Biochemist: The target is the nitrile hydratase beta subunit from a Betaproteobacteria bacterium, possibly just one domain of it: MPYNVIVSMRWQPGQILRVRPISRLGHSRTPGFIEGKIGRVVRDWGDFPDPEELARGNQSAPLVGVYLLEFDPSELWPQKGVRHEHRVLVDVFSPNLEPL

The starting binder is an antibody Fv: VH: EVQLLESGGGLVQPGGSLRLSCAVSGIPLYLHIMNWVRQAPGKGLEWIGIIFGAGFTFYATWAKGRFTISRDNSKNTVYLQMNSLRAEDTAVYYCARNSQGGRIPFALDLWGQGTLVTVSS VL: DIQMTQSPSSVSASVGDRVTITCQSSPSIDVGYVSWYQQKPGKAPKLLIYERSKLQSGVPSRFSGSGSGTDFTLTISSLQPEDFATYYCGGADIYTMLLTFGGGTKVEIK

In silico complex, binder last:
């Protein structure tokens, strides 16, 4: 594109993404048990103010995408004893997601 | 058909607590963003907060610390926990669904019938 | 926080009249986050217009929305008996996640 366009990253339902490992200072919105794990996009919730910036009191928080991700329990807890019949759902903000 | 049905309203004393329920039928709740909105008698609408499909929440500034929104997707139900209630919390409380699709998280396209909470000594 | 100032607070009108209701936001808001609701006594609000000018499914085409920046308008082109109700605008500040409603406009039979 020859002009400056601010476009939110849009992932599609069914797409497989990795949750970024925790390496961002002050980030507390991603549950630790999904960091580094692979999940599937179930729903795109749309654009919302970055909750990390809101927690810092930034009244001009940038917009980020928010997605409902589904994780297989075996991906989250590969050791034995994890129930395999229940999918785990987590709302995840796009700065914490990356393509494989 | 999709229906939202609030329940749990009633008379409560100042300083008390109350939990409202919003039973959702006709759709799987985890695919939807839900809101609570209240309306004092003879007054306008006042947004309380929003809850995402897996439980992430935001609240109006005045509601933080006293009101908590939660959901139980296995029961297809959204809840509003209200603590430290005051007379000014007297209102009809509605649950409402965000419109689906796109970038429009704040149009409320489906509303329940409401449940009345009266805070009085 | 966004303030949504709605006017007039009430209007008396006859069937067939054109009715215009305005909302003024402070500060300016994106039109994609402007909505309009109808509420009849004892009933829940009903979404009429979303994204400033898009008509919700099942809503008669006599309802329309317009505006930009800080000024937004709901128009009923030919008032019908079932349109006597209170109308609210809604606006969202996407930078703070706050949804705000206007104070309401009661449309009454003249």
């Amino acid at each position: 594109m020859p002009y400056n366009v601010i476009v939110s990253m849009r992932w599609q339902p069914g797409q497989i993404l990795r949750v970024r490992p925790i390496s961002r200072l002050g980030h507390s919105r991603t549950p630790g048990f999904i960091e580094g794990k692979i999940g599937r996009v179930v729903r795109d919730w749309g654009d919302f103010p970055d909750p990390e910036e809101l927690a810092r009191g930034n009244q001009s928080a940038p917009l980020v995408g928010v997605y409902l991700l589904e994780f297989d329990p075996s991906e989250l807890w590969p050791q034995k004893g994890v129930r395999h019949e229940h999918r785990v759902l987590v709302d995840v903000f796009s700065p914490n997601l990356e393509p494989l | 058909e999709v229906q939202l049905l609030e329940s749990g309203g009633g008379l409560v004393q100042p300083g008390g607590s109350l939990r409202l329920s919003c039973a959702v039928s006709g759709i799987p709740l985890y695919l939807h963003i839900m809101n609570w909105v209240r309306q004092a008698p003879g007054k306008g609408l006042e947004w309380i907060g929003i809850i995402f499909g897996a439980g992430f929440t935001f609240y109006a500034t005045w509601a933080k610390g006293r009101f908590t929104i939660s959901r139980d997707n296995s029961k297809n139900t959204v809840y509003l926990q209200m603590n430290s209630l005051r007379a000014e919390d007297t209102a009809v409380y509605y649950c409402a669904r965000n419109s689906q699709g796109g970038r429009i998280p704040f149009a409320l396209d489906l509303w329940g019938q409401g449940t009345l909470v009266t805070v009085s000594s | 926080d966004i303030q949504m100032t709605q006017s007039p607070s009430s209007v008396s009108a006859s069937v067939g009249d054109r009715v215009t209701i305005t909302c003024q936001s402070s500060p300016s808001i994106d039109v994609g986050y402007v909505s309009w609701y109808q509420q009849k006594p004892g009933k829940a609000p009903k979404l009429l217009i979303y994204e400033r000018s898009k008509l919700q499914s099942g809503v008669p085409s006599r309802f329309s929305g317009s505006g930009s920046g800080t000024d937004f308008t709901l128009t009923i082109s030919s008032l019908q008996p079932e349109d006597f109700a209170t109308y609210y605008c809604g606006g969202a500040d996407i930078y703070t996640m706050l949804l705000t409603f206007g104070g309401g406009t009661k449309v009454e039979i003249k």

Where do they meet?

Structural biologist: Mostly along target strands carrying W45, F48, P49, V66 and L89 through F93, with P51 and L54 in a helix and Q59 and S60 in a loop. The VH CDRs and CDR-L3 cover this site. Binder residues are labelled VH or VL, and all others are the target's; numbering is sequential along each chain. Every structure and effect here is a model's prediction, plausible but not verified by measurement.

Biochemist: What does VH I33Y do in CDR-H1?

Structural biologist: Predicted affinity is far lower. The isoleucine rests against W45, whereas the tyrosine variant cannot be placed reliably on the target. The space beside the tryptophan is probably too tight for a ring.

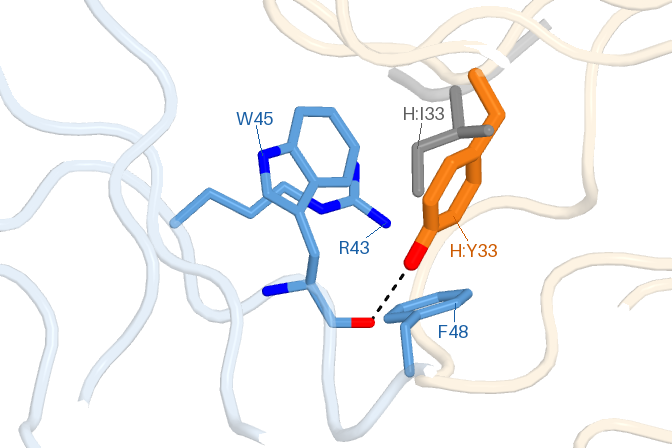
VH I33Y, with the old side chain in gray, the new one in orange and target R43, W45 and F48 in blue. These views use one predicted model apiece and draw its polar contacts as dashes; some don't hold up in repeat predictions, and the text doesn't count them.

Biochemist: And VH F58Y, in CDR-H2?

Structural biologist: Computed binding is about the same, so phenylalanine stays. Packing against P51 and L54 gives way to a hydrogen bond with the P49 backbone, apparently an even trade.

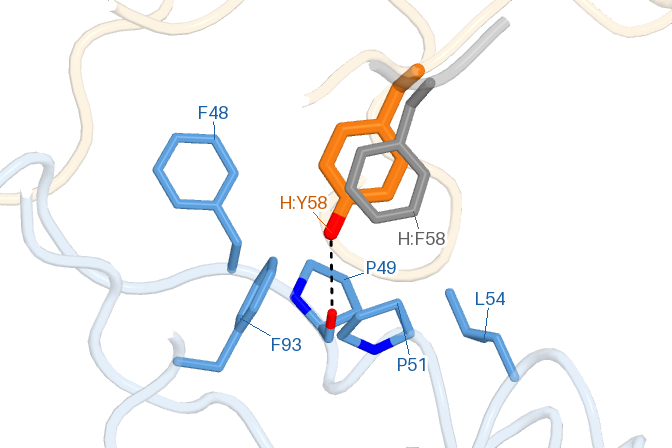
VH F58Y with target F48, P49, P51, L54 and F93.

Biochemist: What about VH F52H in the same loop?

Structural biologist: It is predicted to destabilize the complex severely. Phenylalanine nestles among W45, F48, V66 and D91; with histidine, no dependable binding arrangement emerges. A smaller, more polar ring likely suits this largely hydrophobic patch poorly.

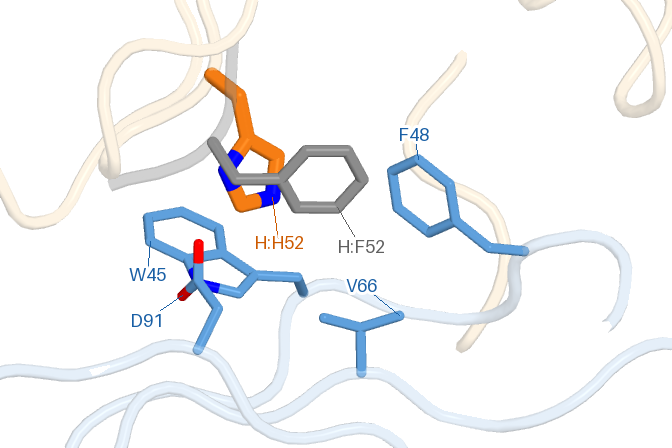
VH F52H with target W45, F48, V66 and D91.

Biochemist: How does VL M97Q fare in CDR-L3?

Structural biologist: It outperforms the starting design in silico and becomes the baseline. Glutamine lies against F48 and P49 as methionine does, while VL Y95 gains contact with Q59. A polar side chain of similar length may let the loop settle differently, though its own contacts don't explain the gain.

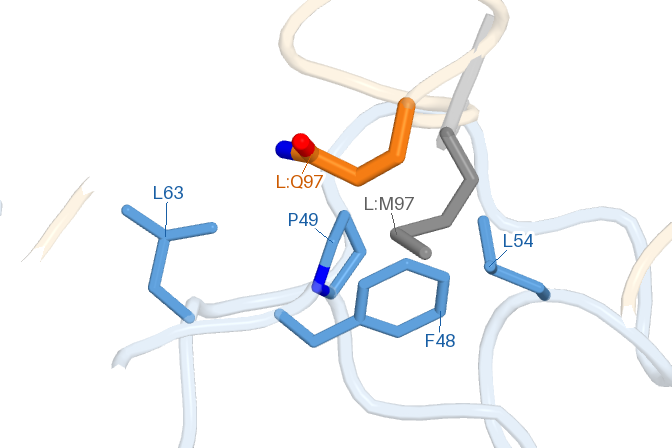
VL M97Q with target F48, P49, L54 and L63.

Biochemist: What happens with VH G53D in CDR-H2?

Structural biologist: Computed binding goes down sharply. Glycine only grazes W45, L68 and D91, and the aspartate variant has no convincing placement. There may be no room for a side chain, and repulsion from D91 could add to the cost.

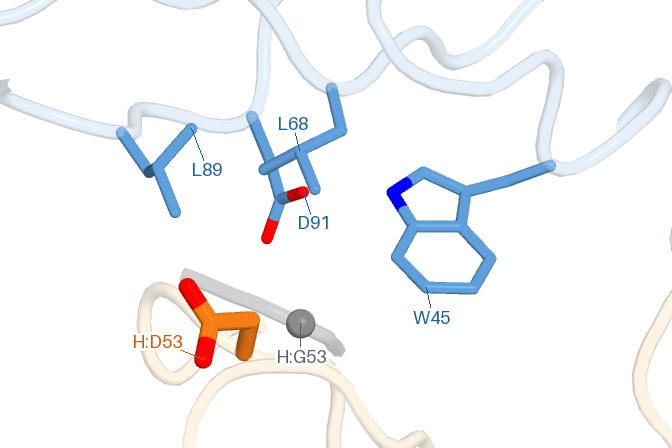
VH G53D with target W45, L68, L89 and D91.

Biochemist: And VL Y95Q in CDR-L3?

Structural biologist: Predicted affinity is higher, and this substitution joins the baseline. Tyrosine leans on Q59 and S60; glutamine keeps the Q59 contact and hydrogen-bonds to its backbone. A flexible amide plausibly suits this polar loop better. Elsewhere, VH F58 picks up F93.

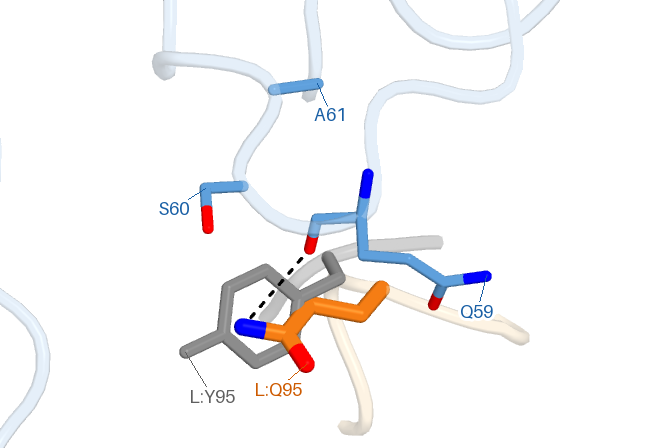
VL Y95Q with target Q59, S60 and A61.

Biochemist: What does VH F52N do?

Structural biologist: It underperforms the baseline in silico by a wide margin. The model cannot settle on how this variant sits. Short, polar asparagine presumably cannot replace the broad surface that phenylalanine offers W45, F48 and V66.

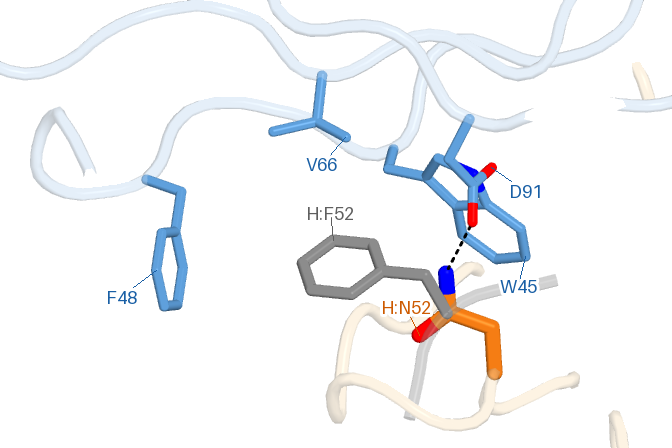
VH F52N with target W45, F48, V66 and D91.

Biochemist: In CDR-H3, what about VH P105H?

Structural biologist: Computed binding goes down. Proline sits against F48, but histidine finds no consistent partner, and VH F58 loses F93. The compact proline ring may both cover F48 and help shape the loop.

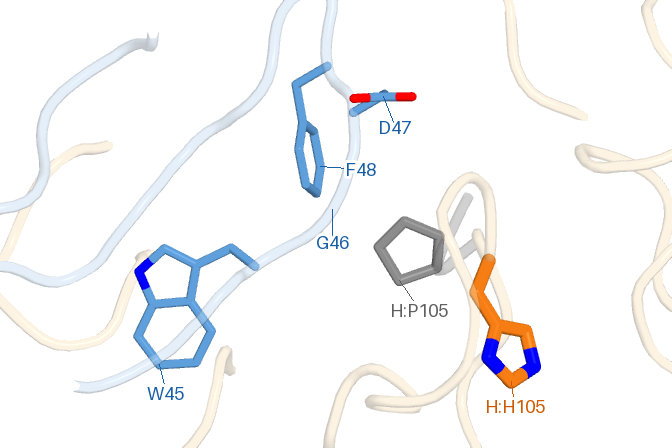
VH P105H with target W45, G46, D47 and F48.

Biochemist: How does VH F56R fare in CDR-H2?

Structural biologist: Predicted affinity is much lower. Phenylalanine contacts P51, D91 and F93 and makes a backbone hydrogen bond to D91. Arginine could in principle pair with that aspartate, but the variant's position is uncertain, suggesting that aromatic packing matters more here.

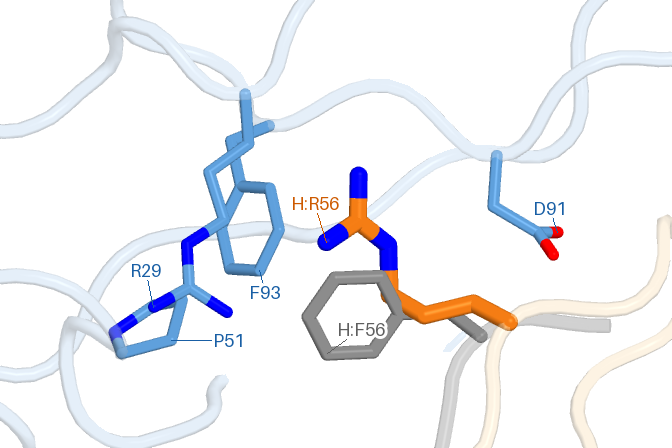
VH F56R with target R29, P51, D91 and F93.

Biochemist: And VH F52Y?

Structural biologist: The substitution is predicted to destabilize the complex greatly. Tyrosine keeps W45 and V66 but loses F48 and D91. VH F56 trades P51 for F48, VH F58 loses F93, and VH R103 loses a backbone hydrogen bond with D47. New contacts from VL Q95 to the A61 backbone and VL Q97 to F48 evidently don't compensate. The patch seems unable to accommodate even an added hydroxyl.

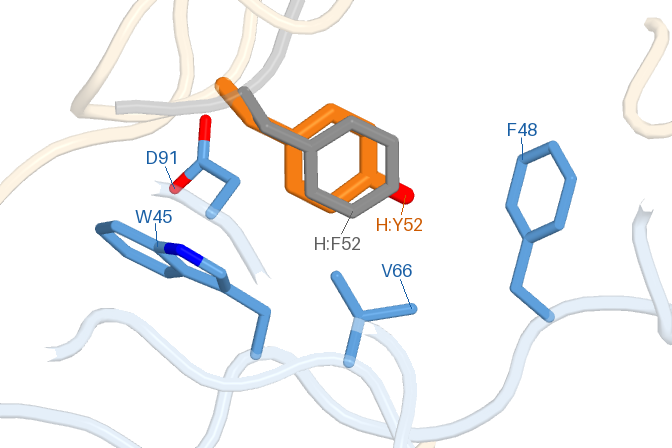
VH F52Y with target W45, F48, V66 and D91.

Biochemist: What about VL Y33F in CDR-L1?

Structural biologist: It performs on a par with the baseline in silico and is not kept. Either ring merely brushes L63, so the hydroxyl appears to contribute little.

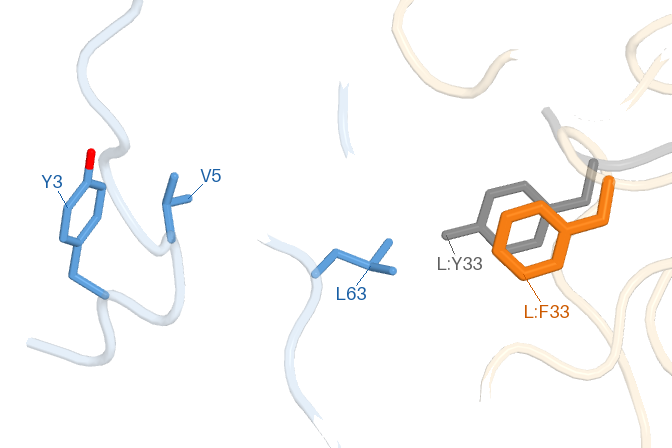
VL Y33F with target Y3, V5 and L63.

Biochemist: What happens with VH F58V?

Structural biologist: Predicted affinity is lower. In the current baseline, phenylalanine spans F48, P51, L54 and F93; valine reaches only F48, and the binder shifts. VH F56 and VL Q97 gain F48, and VL Q95 hydrogen-bonds to the A61 backbone, but VH F52 loses D91, and VH R103 loses R10 and its backbone bond with D47. Since tyrosine is tolerated, the reach of a ring probably matters.

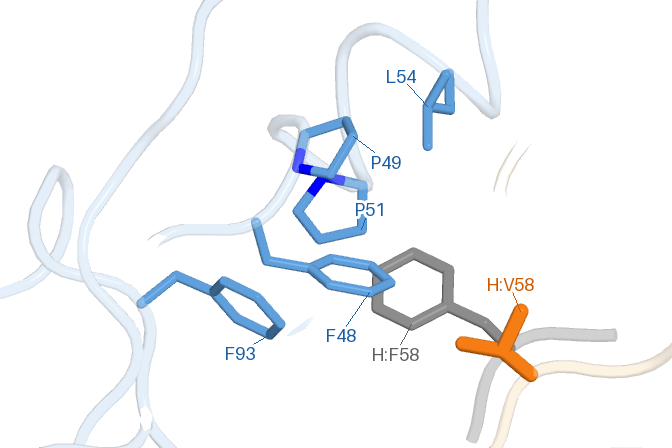
VH F58V with target F48, P49, P51, L54 and F93.

Biochemist: And VH G53M?

Structural biologist: It heavily underperforms in silico. Glycine's light contact with W45, L68 and D91 gives way to an unresolved arrangement. Methionine is uncharged, which points to crowding or a backbone shape that needs glycine.

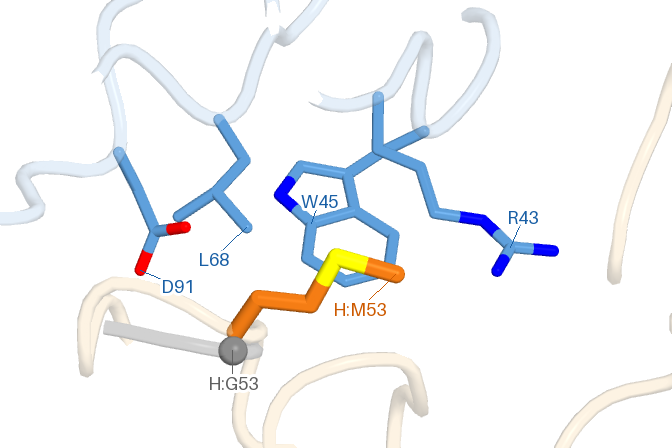
VH G53M overlaid on the baseline pose, with target R43, W45, L68 and D91.

Biochemist: What about VH G53K?

Structural biologist: Computed binding goes down steeply, again without a trustworthy placement, although lysine's charge complements D91. Acidic, neutral and basic replacements all fare badly, so the constraint is likely geometric.

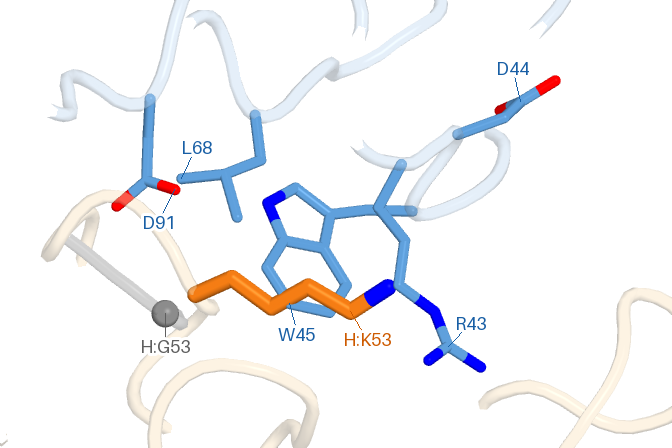
VH G53K overlaid on the baseline pose, with target R43, D44, W45, L68 and D91.

Biochemist: What does VL D30N do in CDR-L1?

Structural biologist: Predicted affinity is essentially unchanged, and aspartate stays. Neither residue makes lasting contact with the target, so this charge seems unimportant to the interface.

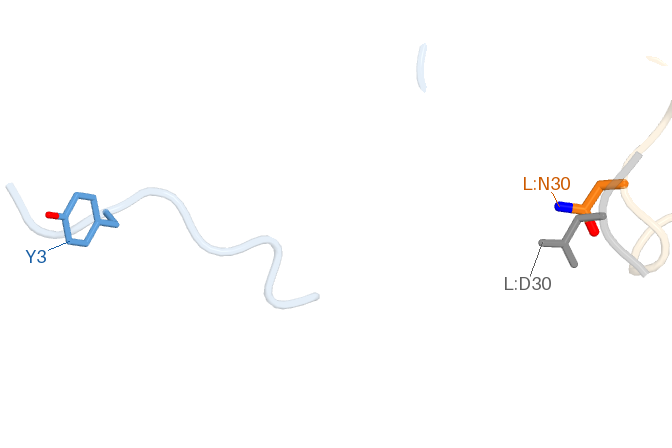
VL D30N with target Y3.

Biochemist: How does VL I94Y fare in CDR-L3?

Structural biologist: It is predicted to stabilize the complex and enters the baseline. Isoleucine only skims P49 and L54, whereas tyrosine packs against P49. Aromatic faces pair well with proline rings, which may account for the gain.

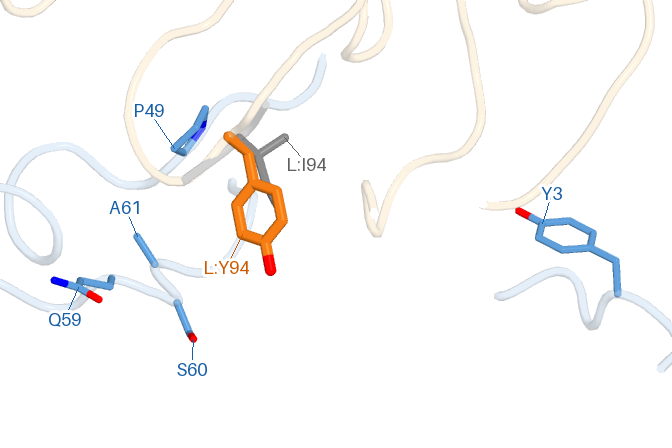
VL I94Y with target Y3, P49, Q59, S60 and A61.

Biochemist: And VH A54G in CDR-H2?

Structural biologist: Computed binding holds roughly level, so alanine remains. Glycine gives up packing against L89, V90 and D91 but retains the backbone hydrogen bond to D91. The backbone may therefore matter more than the methyl group.

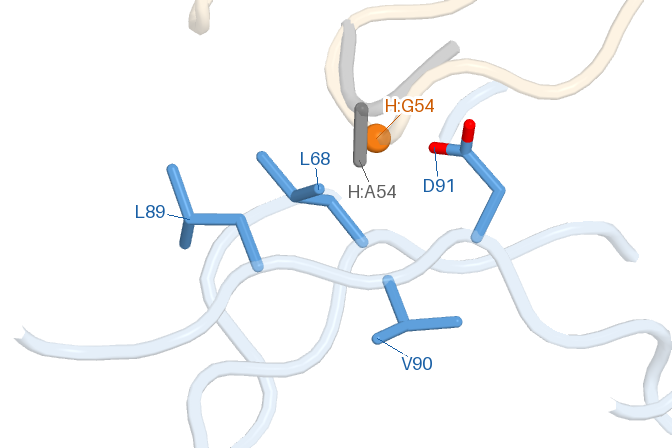
VH A54G with target L68, L89, V90 and D91.

Biochemist: What about VH I104P in CDR-H3?

Structural biologist: It roughly matches the baseline in silico and is not adopted. Isoleucine contacts F48, while proline contacts D47 instead, and VH F58 gains L54. These changes appear to balance.

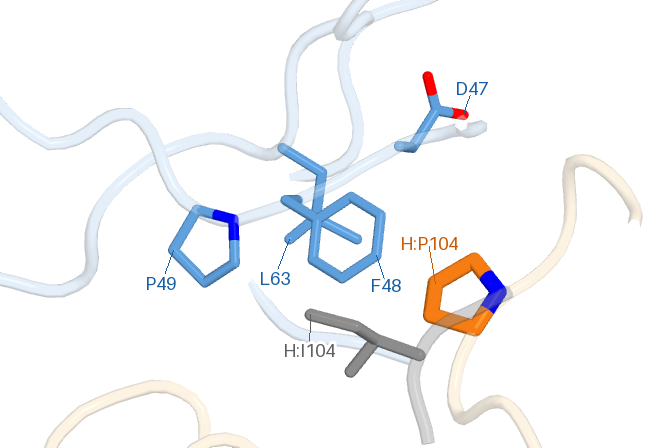
VH I104P with target D47, F48, P49 and L63.

Biochemist: Which design comes out best overall?

Structural biologist: The one carrying VL I94Y/Y95Q/M97Q, with VH unchanged. Its interface is confidently modelled, and its predicted affinity is far higher than the starting design's: VH: EVQLLESGGGLVQPGGSLRLSCAVSGIPLYLHIMNWVRQAPGKGLEWIGIIFGAGFTFYATWAKGRFTISRDNSKNTVYLQMNSLRAEDTAVYYCARNSQGGRIPFALDLWGQGTLVTVSS VL: DIQMTQSPSSVSASVGDRVTITCQSSPSIDVGYVSWYQQKPGKAPKLLIYERSKLQSGVPSRFSGSGSGTDFTLTISSLQPEDFATYYCGGADYQTQLLTFGGGTKVEIK

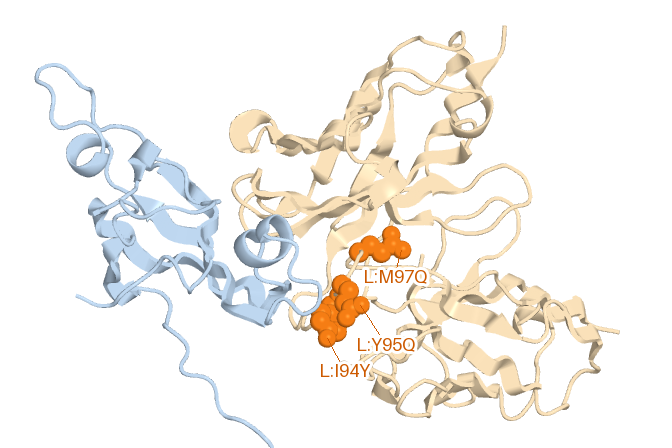
The whole final complex, with the target in pale blue, the binder in pale orange and the VL I94Y/Y95Q/M97Q side chains as orange spheres.

Biochemist: So what does this target want from a binder?

Structural biologist: The predictions favor a closely fitted, aromatic CDR-H2: VH F52 among W45, F48 and V66, VH F56 against P51 and F93, and phenylalanine or tyrosine at VH 58. They favor glycine at VH 53 and accept alanine or glycine at VH 54, with backbone hydrogen bonds from VH 54 through 56 to D91. Around this core, VH I33 covers W45, VH I104, VH F106 and VL L98 gather on F48, and VH L31 and VH Q100 hydrogen-bond to R43.

In CDR-L3, they favor tyrosine at VL 94 against P49 and glutamine at VL 95 and VL 97. Neither glutamine is among the final model's main contacts, so their benefit may be indirect.

The models argue against adding a side chain at VH 53, putting polar groups at VH 52, or using arginine at VH 56, tyrosine at VH 33, valine at VH 58 or histidine at VH 105. They favor preserving the hydrophobic VH core and refining the fit through CDR-L3.